# Side-chain variants of a minibinder against PaaJ

Target, phenylacetate-CoA oxygenase subunit PaaJ from Chloroflexota: MSKLIAESSHPALDEQRVWDTLSNVPDPELPVISVVDMGIVQHIRVDAARSYIHVDITPTFAGCPAISQIRAEIRNRLLQLASTVEVDVTVQPWTSDLLKEEAREKLRRVGIAPPPRIGRGRAVPMLMNQPLTCPHCGSQQTTLENTFGPTPCRAIAYCAQCHQPFEQFKPL

Starting minibinder, 66 residues: SIVKKLIKILKILYKIAKKNGMKPIARVAKRLIDFLKSGKVTAKSLASIKKIIRLLKRDIKFELNQ

This is the structural model for those sequences.
């Protein structure tokens, strides 16, 4: 036991250690899920000889104000592993289909309806006409209130069955 | 109580939203007030409502500062 702990207490810098660290970086609006669970982290590159980490991230919404905060937190956490850390924001759009079922269940537990699966060839506005499932009671007697302009990444909804408000994580 | 405090905040947000033609915001604020008055509030629903109130405040500020 003690030899294994001593040998692994300071593992060499590698890709898996970076992924493990990033899995502990919460989304600032949704701390129950990590930036990895969200699919925000698209690619990493590690050069152990140079003590260098590069990370590509994508925002969940164009112009999302949280992306700068996420970028800074990722950098700060990875500077514990390497001397040089670069975190770039890509122009590739995030898609809500990247959320795994485990992350979707975490969202439901905190009163957030996960985004509907987009699949191939569907437009986001068409998907938002489908009834949401209330994360509290499972009813589809729900209404989506568009309280925001195009900038917020979450919508507010209401369940007519249990009378509870809830959030919906917007697709795309 | 916390419920009474949240209702007071939501009444203010409702008034601002209604005066400024922010119909979806006003509708959400009213529904939240009705739910808080229903007696069916749980710790989970309070946490959700607090998050929703932050979103409403941000959206009102954005609309007013345009």
């Amino acid at each position: 036991m003690s030899k294994l702990i001593a040998e692994s207490s300071h593992p060499a810098l590698d890709e898996q250690r970076v992924w493990d660290t990033l899995s502990n970086v919460p989304d600032p609006e949704l701390p129950v899920i990590s930036v990895v669970d969200m699919g925000i982290v698209q690619h990493i590159r590690v050069d152990a000889a140079r003590s260098y980490i590069h990370v590509d991230i994508t925002p969940t919404f164009a112009g999302c104000p949280a992306i700068s905060q996420i970028r800074a937190e990722i950098r700060n956490r990875l500077l514990q592993l390497a001397s040089t850390v670069e975190v770039d924001v890509t122009v590739q759009p995030w898609t809500s289909d990247l959320l795994k079922e485990e992350a979707r269940e975490k969202l439901r537990r905190v009163g957030i309806a996960p985004p509907p699966r987009i699949g191939r060839g569907r437009a986001v506005p068409m998907l938002m006409n489908q009834p949401l499932t209330c994360p509290h009671c499972g009813s589809q007697q729900t209404t989506l209130e568009n309280t925001f302009g195009p900038t917020p990444c979450r919508a507010i909804a209401y369940c007519a069955q249990c009378h509870q408000p809830f959030e919906q994580f917007k697709p795309l | 109580s916390i419920v009474k405090k949240l209702i007071k905040i939501l009444k203010i947000l409702y008034k601002i939203a209604k005066k400024n033609g922010m119909k979806p915001i006003a509708r959400v604020a009213k529904r939240l007030i009705d739910f808080l008055k229903s007696g069916k509030v749980t710790a989970k629903s309070l946490a959700s409502i607090k998050k929703i109130i932050r979103l409403l405040k941000r959206d009102i500020k954005f609309e007013l500062n345009q």

The site centered on strands of the target, where hydrophobic I156, P165 and F166 lay among polar residues, including acidic E145 and E167. Neighboring loops supplied H136 and F148. The binder faced this surface with helices 2 and 3.

All structures and binding effects described here were computed, not measured in a laboratory. Mutations were made in the binder, and each variant was compared with the working design, the best sequence up to that point.

## 1. V28I and I53V

In helix 2, V28 rested against target E145 and I156, while I53 in helix 3 had no consistent target contact. Computed binding was essentially unchanged, and the pair was not kept. I28 touched the same residues as valine, suggesting room for an extra methyl group.

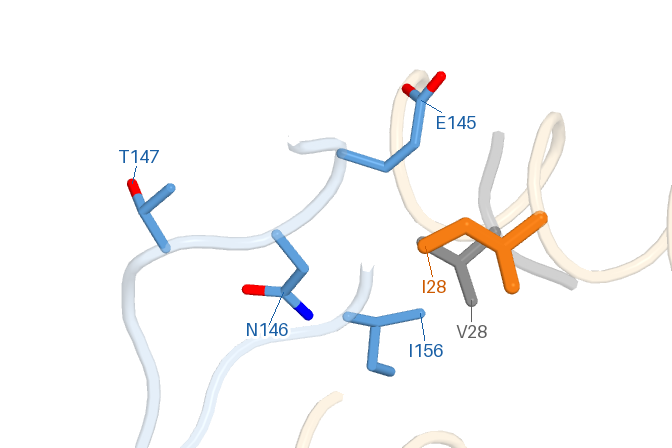
V28I near target E145, N146 and I156, with the old side chain in gray, the new one in orange and target residues in blue. In every panel, a dashed line is a polar contact in that particular model; the text goes by what most predictions agree on, which may be fewer bonds.

## 2. P24K

P24, in helix 2, only grazed target N146. With lysine, predicted affinity stayed about level, so proline remained. K24 brushed target E145 and N146 without forming a salt bridge, which may explain why the added charge brought little.

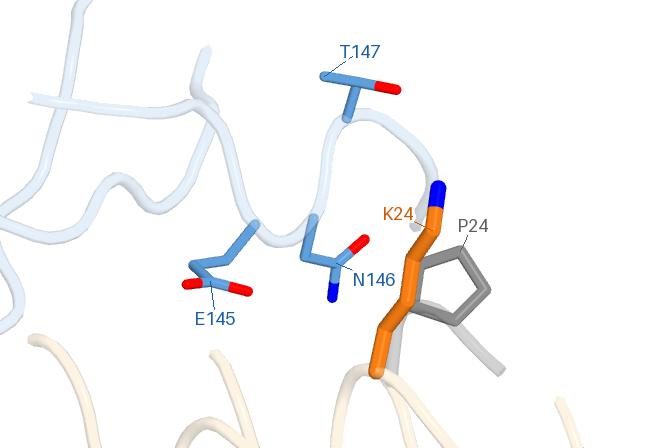
P24K beside target E145, N146 and T147.

## 3. R27K and S48Y

R27 in helix 2 formed a salt bridge with target E145, and S48 in helix 3 lightly touched target G111, P165 and F166. Computed binding went down, and both mutations were dropped. The binder could not be placed reliably. Lysine may have paired less well with the glutamate, or tyrosine may have crowded the interface.

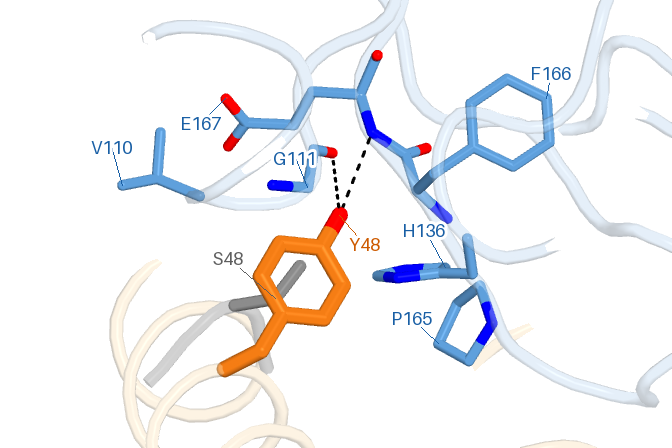
S48Y among target V110, G111, H136, P165, F166 and E167.

## 4. L56H and D59Y

On helix 3, L56 contacted target I156 and D59 lay against target F148. The variant had lower predicted affinity and was set aside. Its position on the target was uncertain. A polar histidine may have suited the hydrophobic contact poorly, although the tyrosine could also have been responsible.

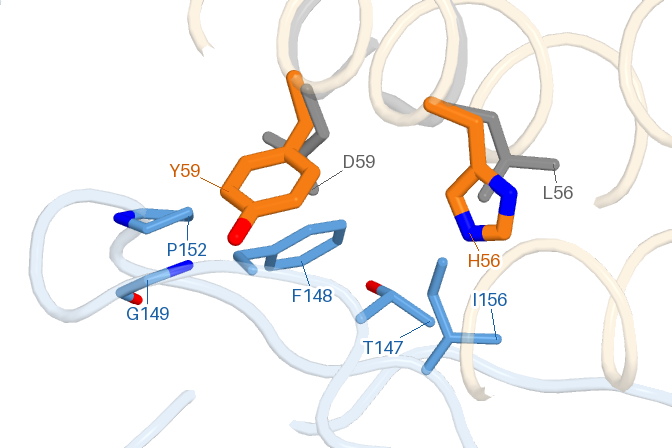
L56H and D59Y, overlaid on the earlier design's pose, near target F148, P152 and I156.

## 5. L55A

L55 in helix 3 touched target F148, I156 and E167. Trimming it to alanine lowered computed binding, so leucine stayed. No dependable complex emerged, probably because a methyl group could not cover the surface that leucine had buried.

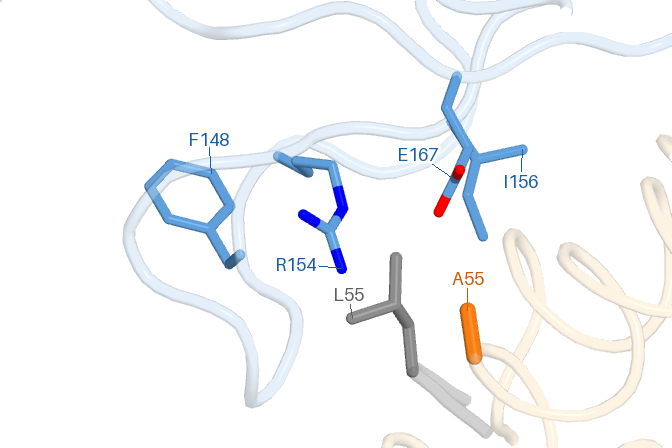
L55A facing target F148, R154, I156 and E167.

## 6. I52A

One helical turn earlier, I52 nestled against target I156, P165, F166 and E167. Predicted affinity was lower with alanine, and isoleucine was retained. The binding mode was unresolved, but losing the branched side chain likely left a gap in the middle of the interface.

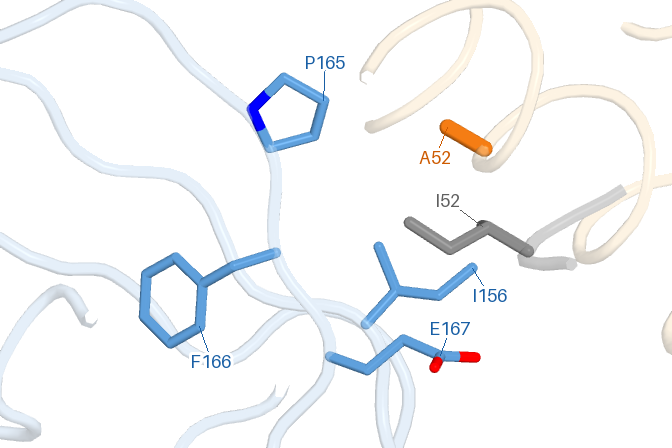
I52A opposite target I156, P165, F166 and E167.

## 7. R27Y

This mutation replaced R27, one of the helix 2 arginines paired with target E145. Computed binding fell, and the mutation was discarded. The model gave no trustworthy placement. Tyrosine is neutral, so loss of the salt bridge was a plausible cause.

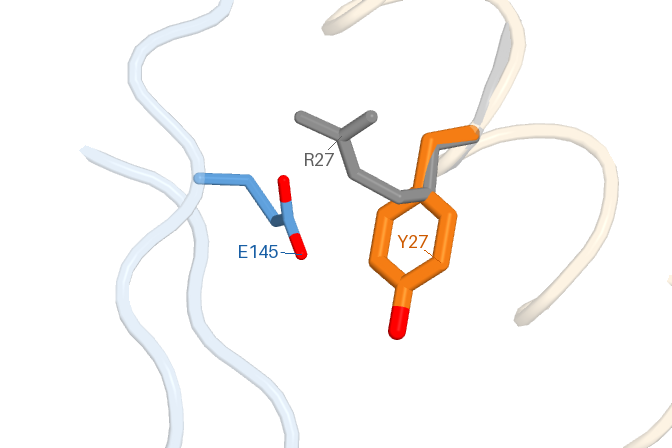
R27Y, superimposed on the earlier design's pose, beside target E145.

## 8. D59R

D59 in helix 3 leaned on target F148. Reversing its charge gave lower predicted affinity, and aspartate was kept. With no reliable arrangement to inspect, the contacts did not explain the loss. Another positive charge may have been unfavorable on a helix already rich in lysine and arginine.

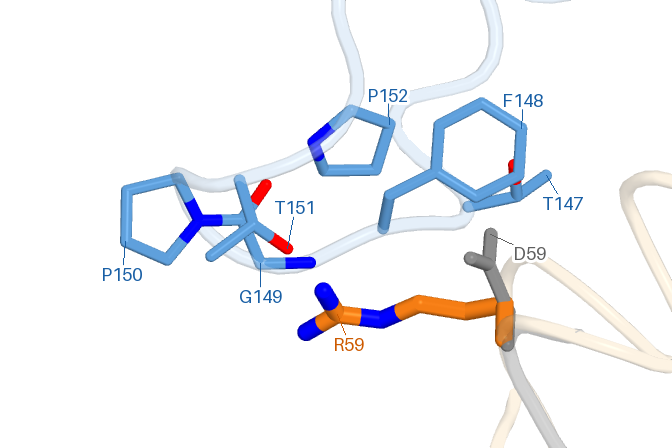
D59R, laid onto the earlier design's pose, near target residues T147 to P152.

## 9. F35S

The ring of F35, in helix 2, covered target H163, Q164 and P165. Computed binding held roughly steady, and the working design did not change. S35 hydrogen-bonded to the backbone of target H163, while binder S45 and the K40 backbone bonded to target Q164. These polar contacts may have offset the lost packing.

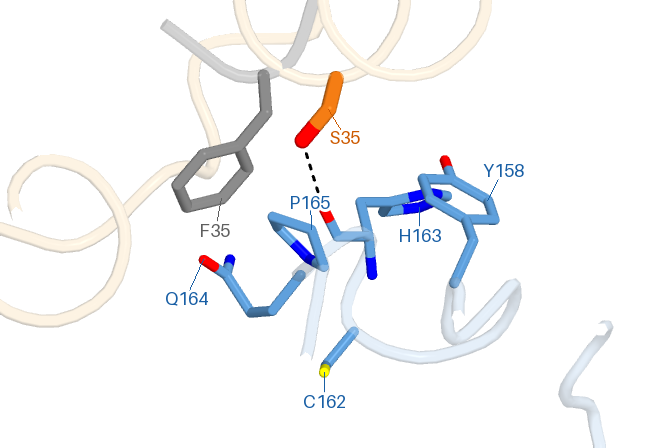
F35S alongside target Y158, H163, Q164 and P165.

## 10. R31L

R31 in helix 2 made a salt bridge with target E145 and rested on target Y158. Predicted affinity dropped, and leucine was not adopted. The variant's docking was uncertain. Leucine could offer hydrophobic surface but presumably could not make up for the charge pair.

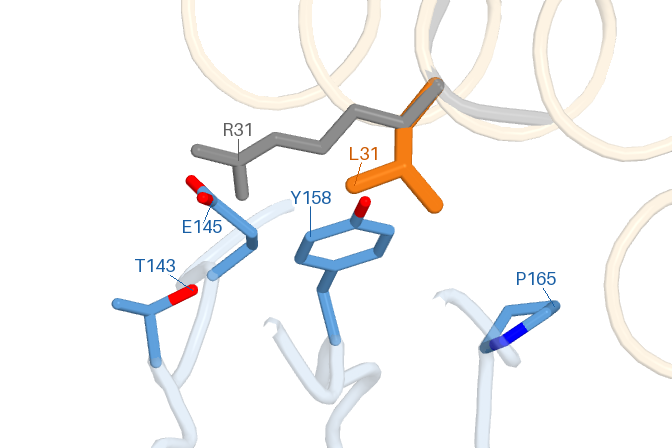
R31L, overlaid on the earlier design's pose, near target E145, Y158 and P165.

## 11. K40N and L55W

Binder loop residue K40 skimmed target H163, whereas L55 sat against target F148, I156 and E167. Together the mutations reduced computed binding, and neither was kept. No well-defined complex was predicted. Tryptophan may have been too large where alanine had been too small, though an effect of K40N could not be excluded.

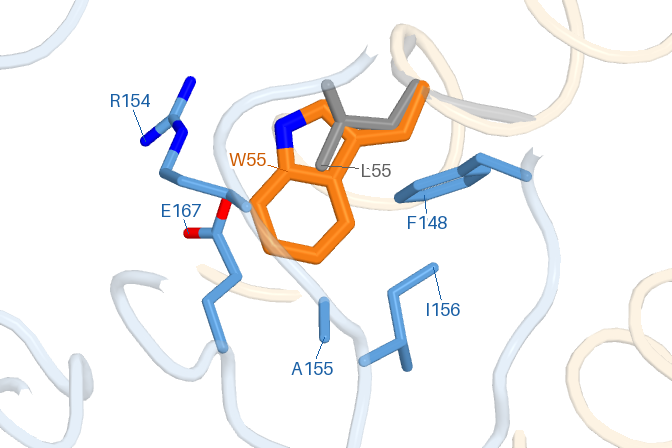
L55W, placed on the earlier design's pose, among target F148, R154, I156 and E167.

## 12. P24A and R31Y

In helix 2, P24 had marginal contact with target N146, and R31 engaged target E145 and Y158. Predicted affinity was lower, so the pair was dropped. The binder's placement was unreliable. As with R31L, removal of the positive charge was a likely contributor, but P24A was not tested alone.

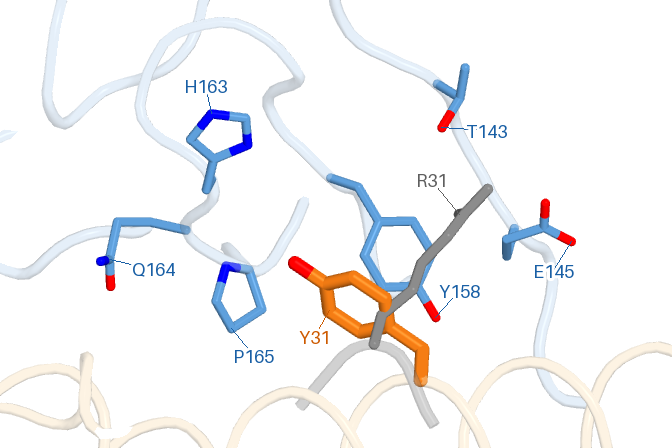
R31Y near target E145, Y158, H163 and P165.

## 13. K44N and L56W

In helix 3, K44 lay along target H136 and L56 met target I156. Computed binding declined, leaving the working design as it was. No contacts could be assigned with confidence. Either the shorter, neutral asparagine or the bulky tryptophan could have spoiled the fit.

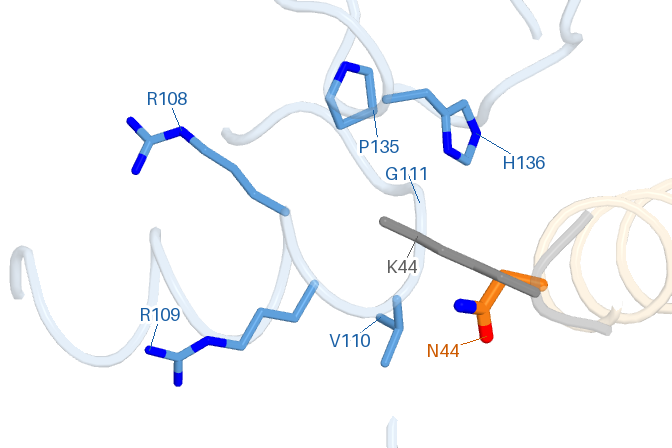
K44N, superimposed on the earlier design's pose, near target R108, V110, P135 and H136.

## 14. I25N

I25 in helix 2 made no persistent contact with the target. Computed binding went up sharply, and this variant became the working design. N25 formed a hydrogen bond with target N146. Elsewhere, binder K51 gained a salt bridge with target E167 and contact with I112, while binder F35 lost its packing against target H163 and P165. The new amide probably anchored helix 2 to a polar partner that isoleucine could not use.

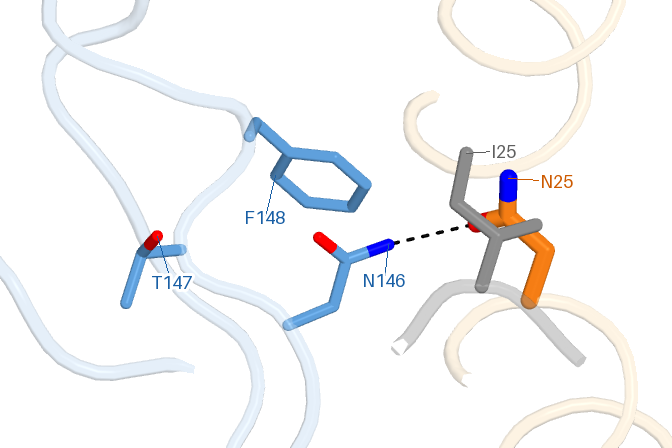
I25N next to target N146, T147 and F148.

## 15. R58K

In the working design, R58 of helix 3 formed a salt bridge with target E29 but also lay near positively charged target R154. Lysine left predicted affinity about the same and was not carried forward. K58 had no stable target contact, so the loss of an attraction and a repulsion may have balanced out.

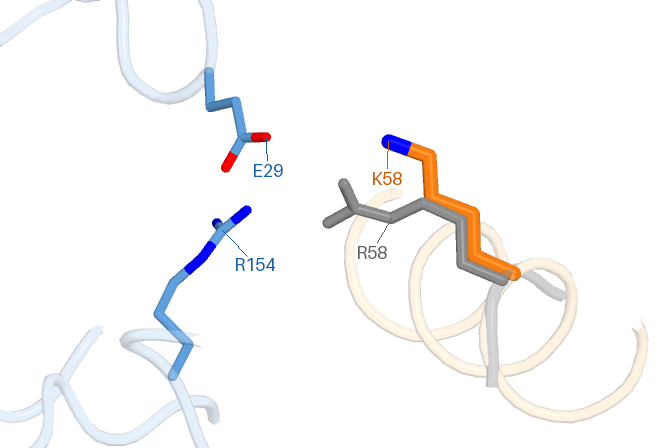
R58K with target E29 and R154.

## 16. V28I and K51R

V28 in helix 2 touched target I156. K51 in helix 3 hydrogen-bonded to the backbone of target V110, contacted I112 and formed a salt bridge with E167. Predicted affinity was much higher, and both mutations entered the working design.

I28 added contact with target E145. R51 preserved the lysine's interactions and also pressed against target V110, despite approaching the like charge of target R154. Binder K44 gained contact with target V110 and a hydrogen bond to the R108 backbone. The larger side chains probably filled the interface better while keeping the same chemistry. Variant 1 hinted that V28I contributed less, but neither mutation was isolated.

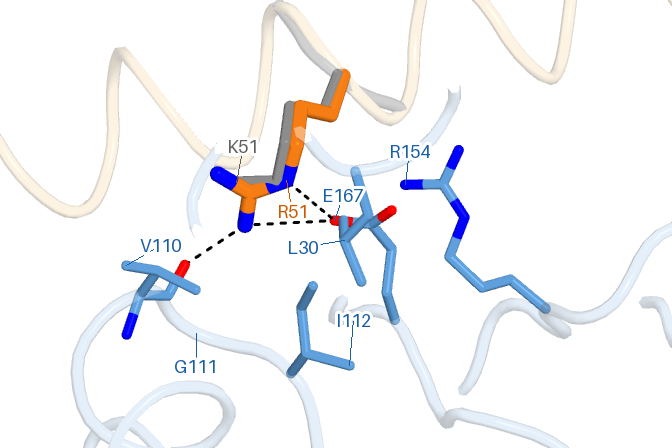
K51R among target V110, I112, R154 and E167.

## 17. S45N

S45 in helix 3 was hydrogen-bonded to target Q164. There was no appreciable change in computed binding, and serine stayed. N45 only brushed target H136 and Q164, and binder K44 lost its bonds to the backbone of target R108 and P135. The contacts did not explain why these losses cost so little.

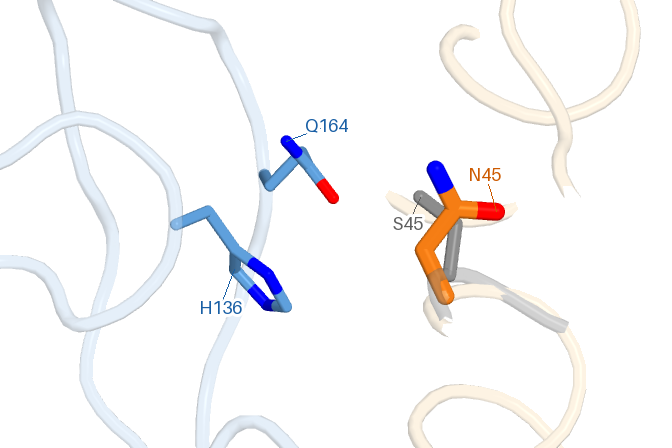
S45N beside target H136 and Q164.

## 18. R31I and S48L

R31 paired with target E145 and lay on Y158, while S48 made glancing contacts with target V110, G111, H136, P165 and E167. Computed binding went down steeply, and the variant was rejected.

I31 scarcely reached target Y158 and made no salt bridge, whereas L48 settled against target P165, F166 and E167. The binder shifted, losing the bond between its N25 and target N146. The missing charge matched the other substitutions at position 31, and extra bulk at position 48 may have helped displace the binder.

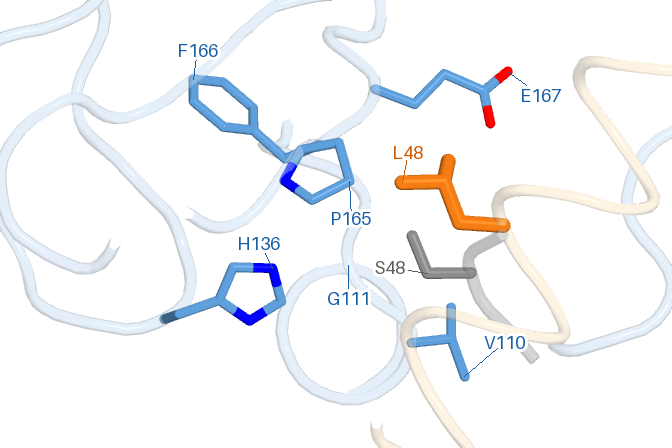
S48L amid target V110, G111, H136, P165, F166 and E167.

## 19. F35S

F35S was tested again, now in a working design whose F35 rested only on target Q164. Predicted affinity was lower, and phenylalanine was retained. S35 hydrogen-bonded to the backbone of target H163, and binder S38 and K40 gained contacts nearby, but binder P24 and N25 lost their hold on target N146. Variant 9 had no N25 bond to lose, which may explain the different outcomes.

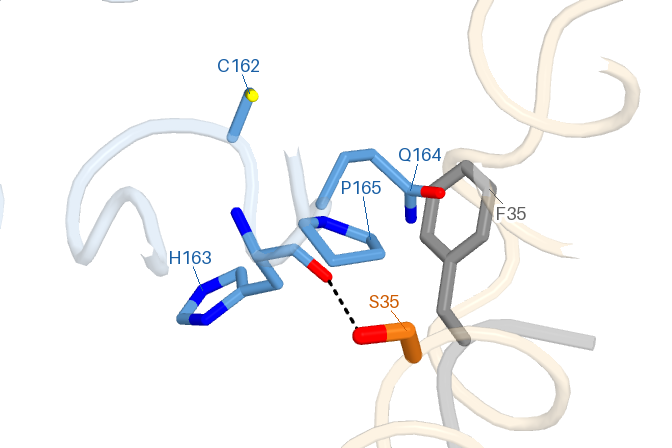
F35S by target C162, H163, Q164 and P165.

## Final design and preferences of the target

The best design was variant 16, carrying I25N, V28I and K51R: SIVKKLIKILKILYKIAKKNGMKPNARIAKRLIDFLKSGKVTAKSLASIKRIIRLLKRDIKFELNQ

Its predicted affinity was far higher than that of the starting design, and its interface was modelled with confidence.

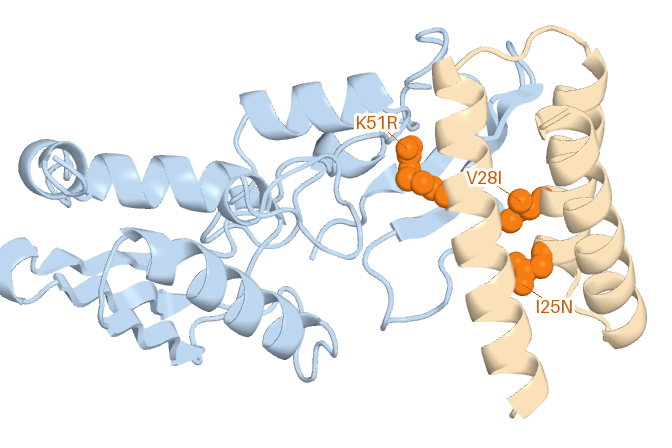
The final complex, with the target in pale blue, the binder in pale orange and side chains that differ from the start as orange spheres.

The predictions favored a binder with medium-sized aliphatic side chains at the center of the interface. I28, L32, I52 and L55 together covered target F148, I156, P165 and F166. Around them, the preferred binder residues were polar: an asparagine at 25 for target N146, arginines at 27 and 31 for target E145, and a long, positive side chain at 51 for target E167 and the V110 backbone.

Binder positions 24, 45 and 58 each tolerated a substitution, whereas tolerance at 35 depended on the rest of the sequence. The predictions disfavored alanine at 52 or 55, neutral replacements at 27 or 31, and arginine at 59. Bulky residues at 48 and aromatic rings at 55 or 56 also appeared best avoided, although that evidence came only from paired mutations.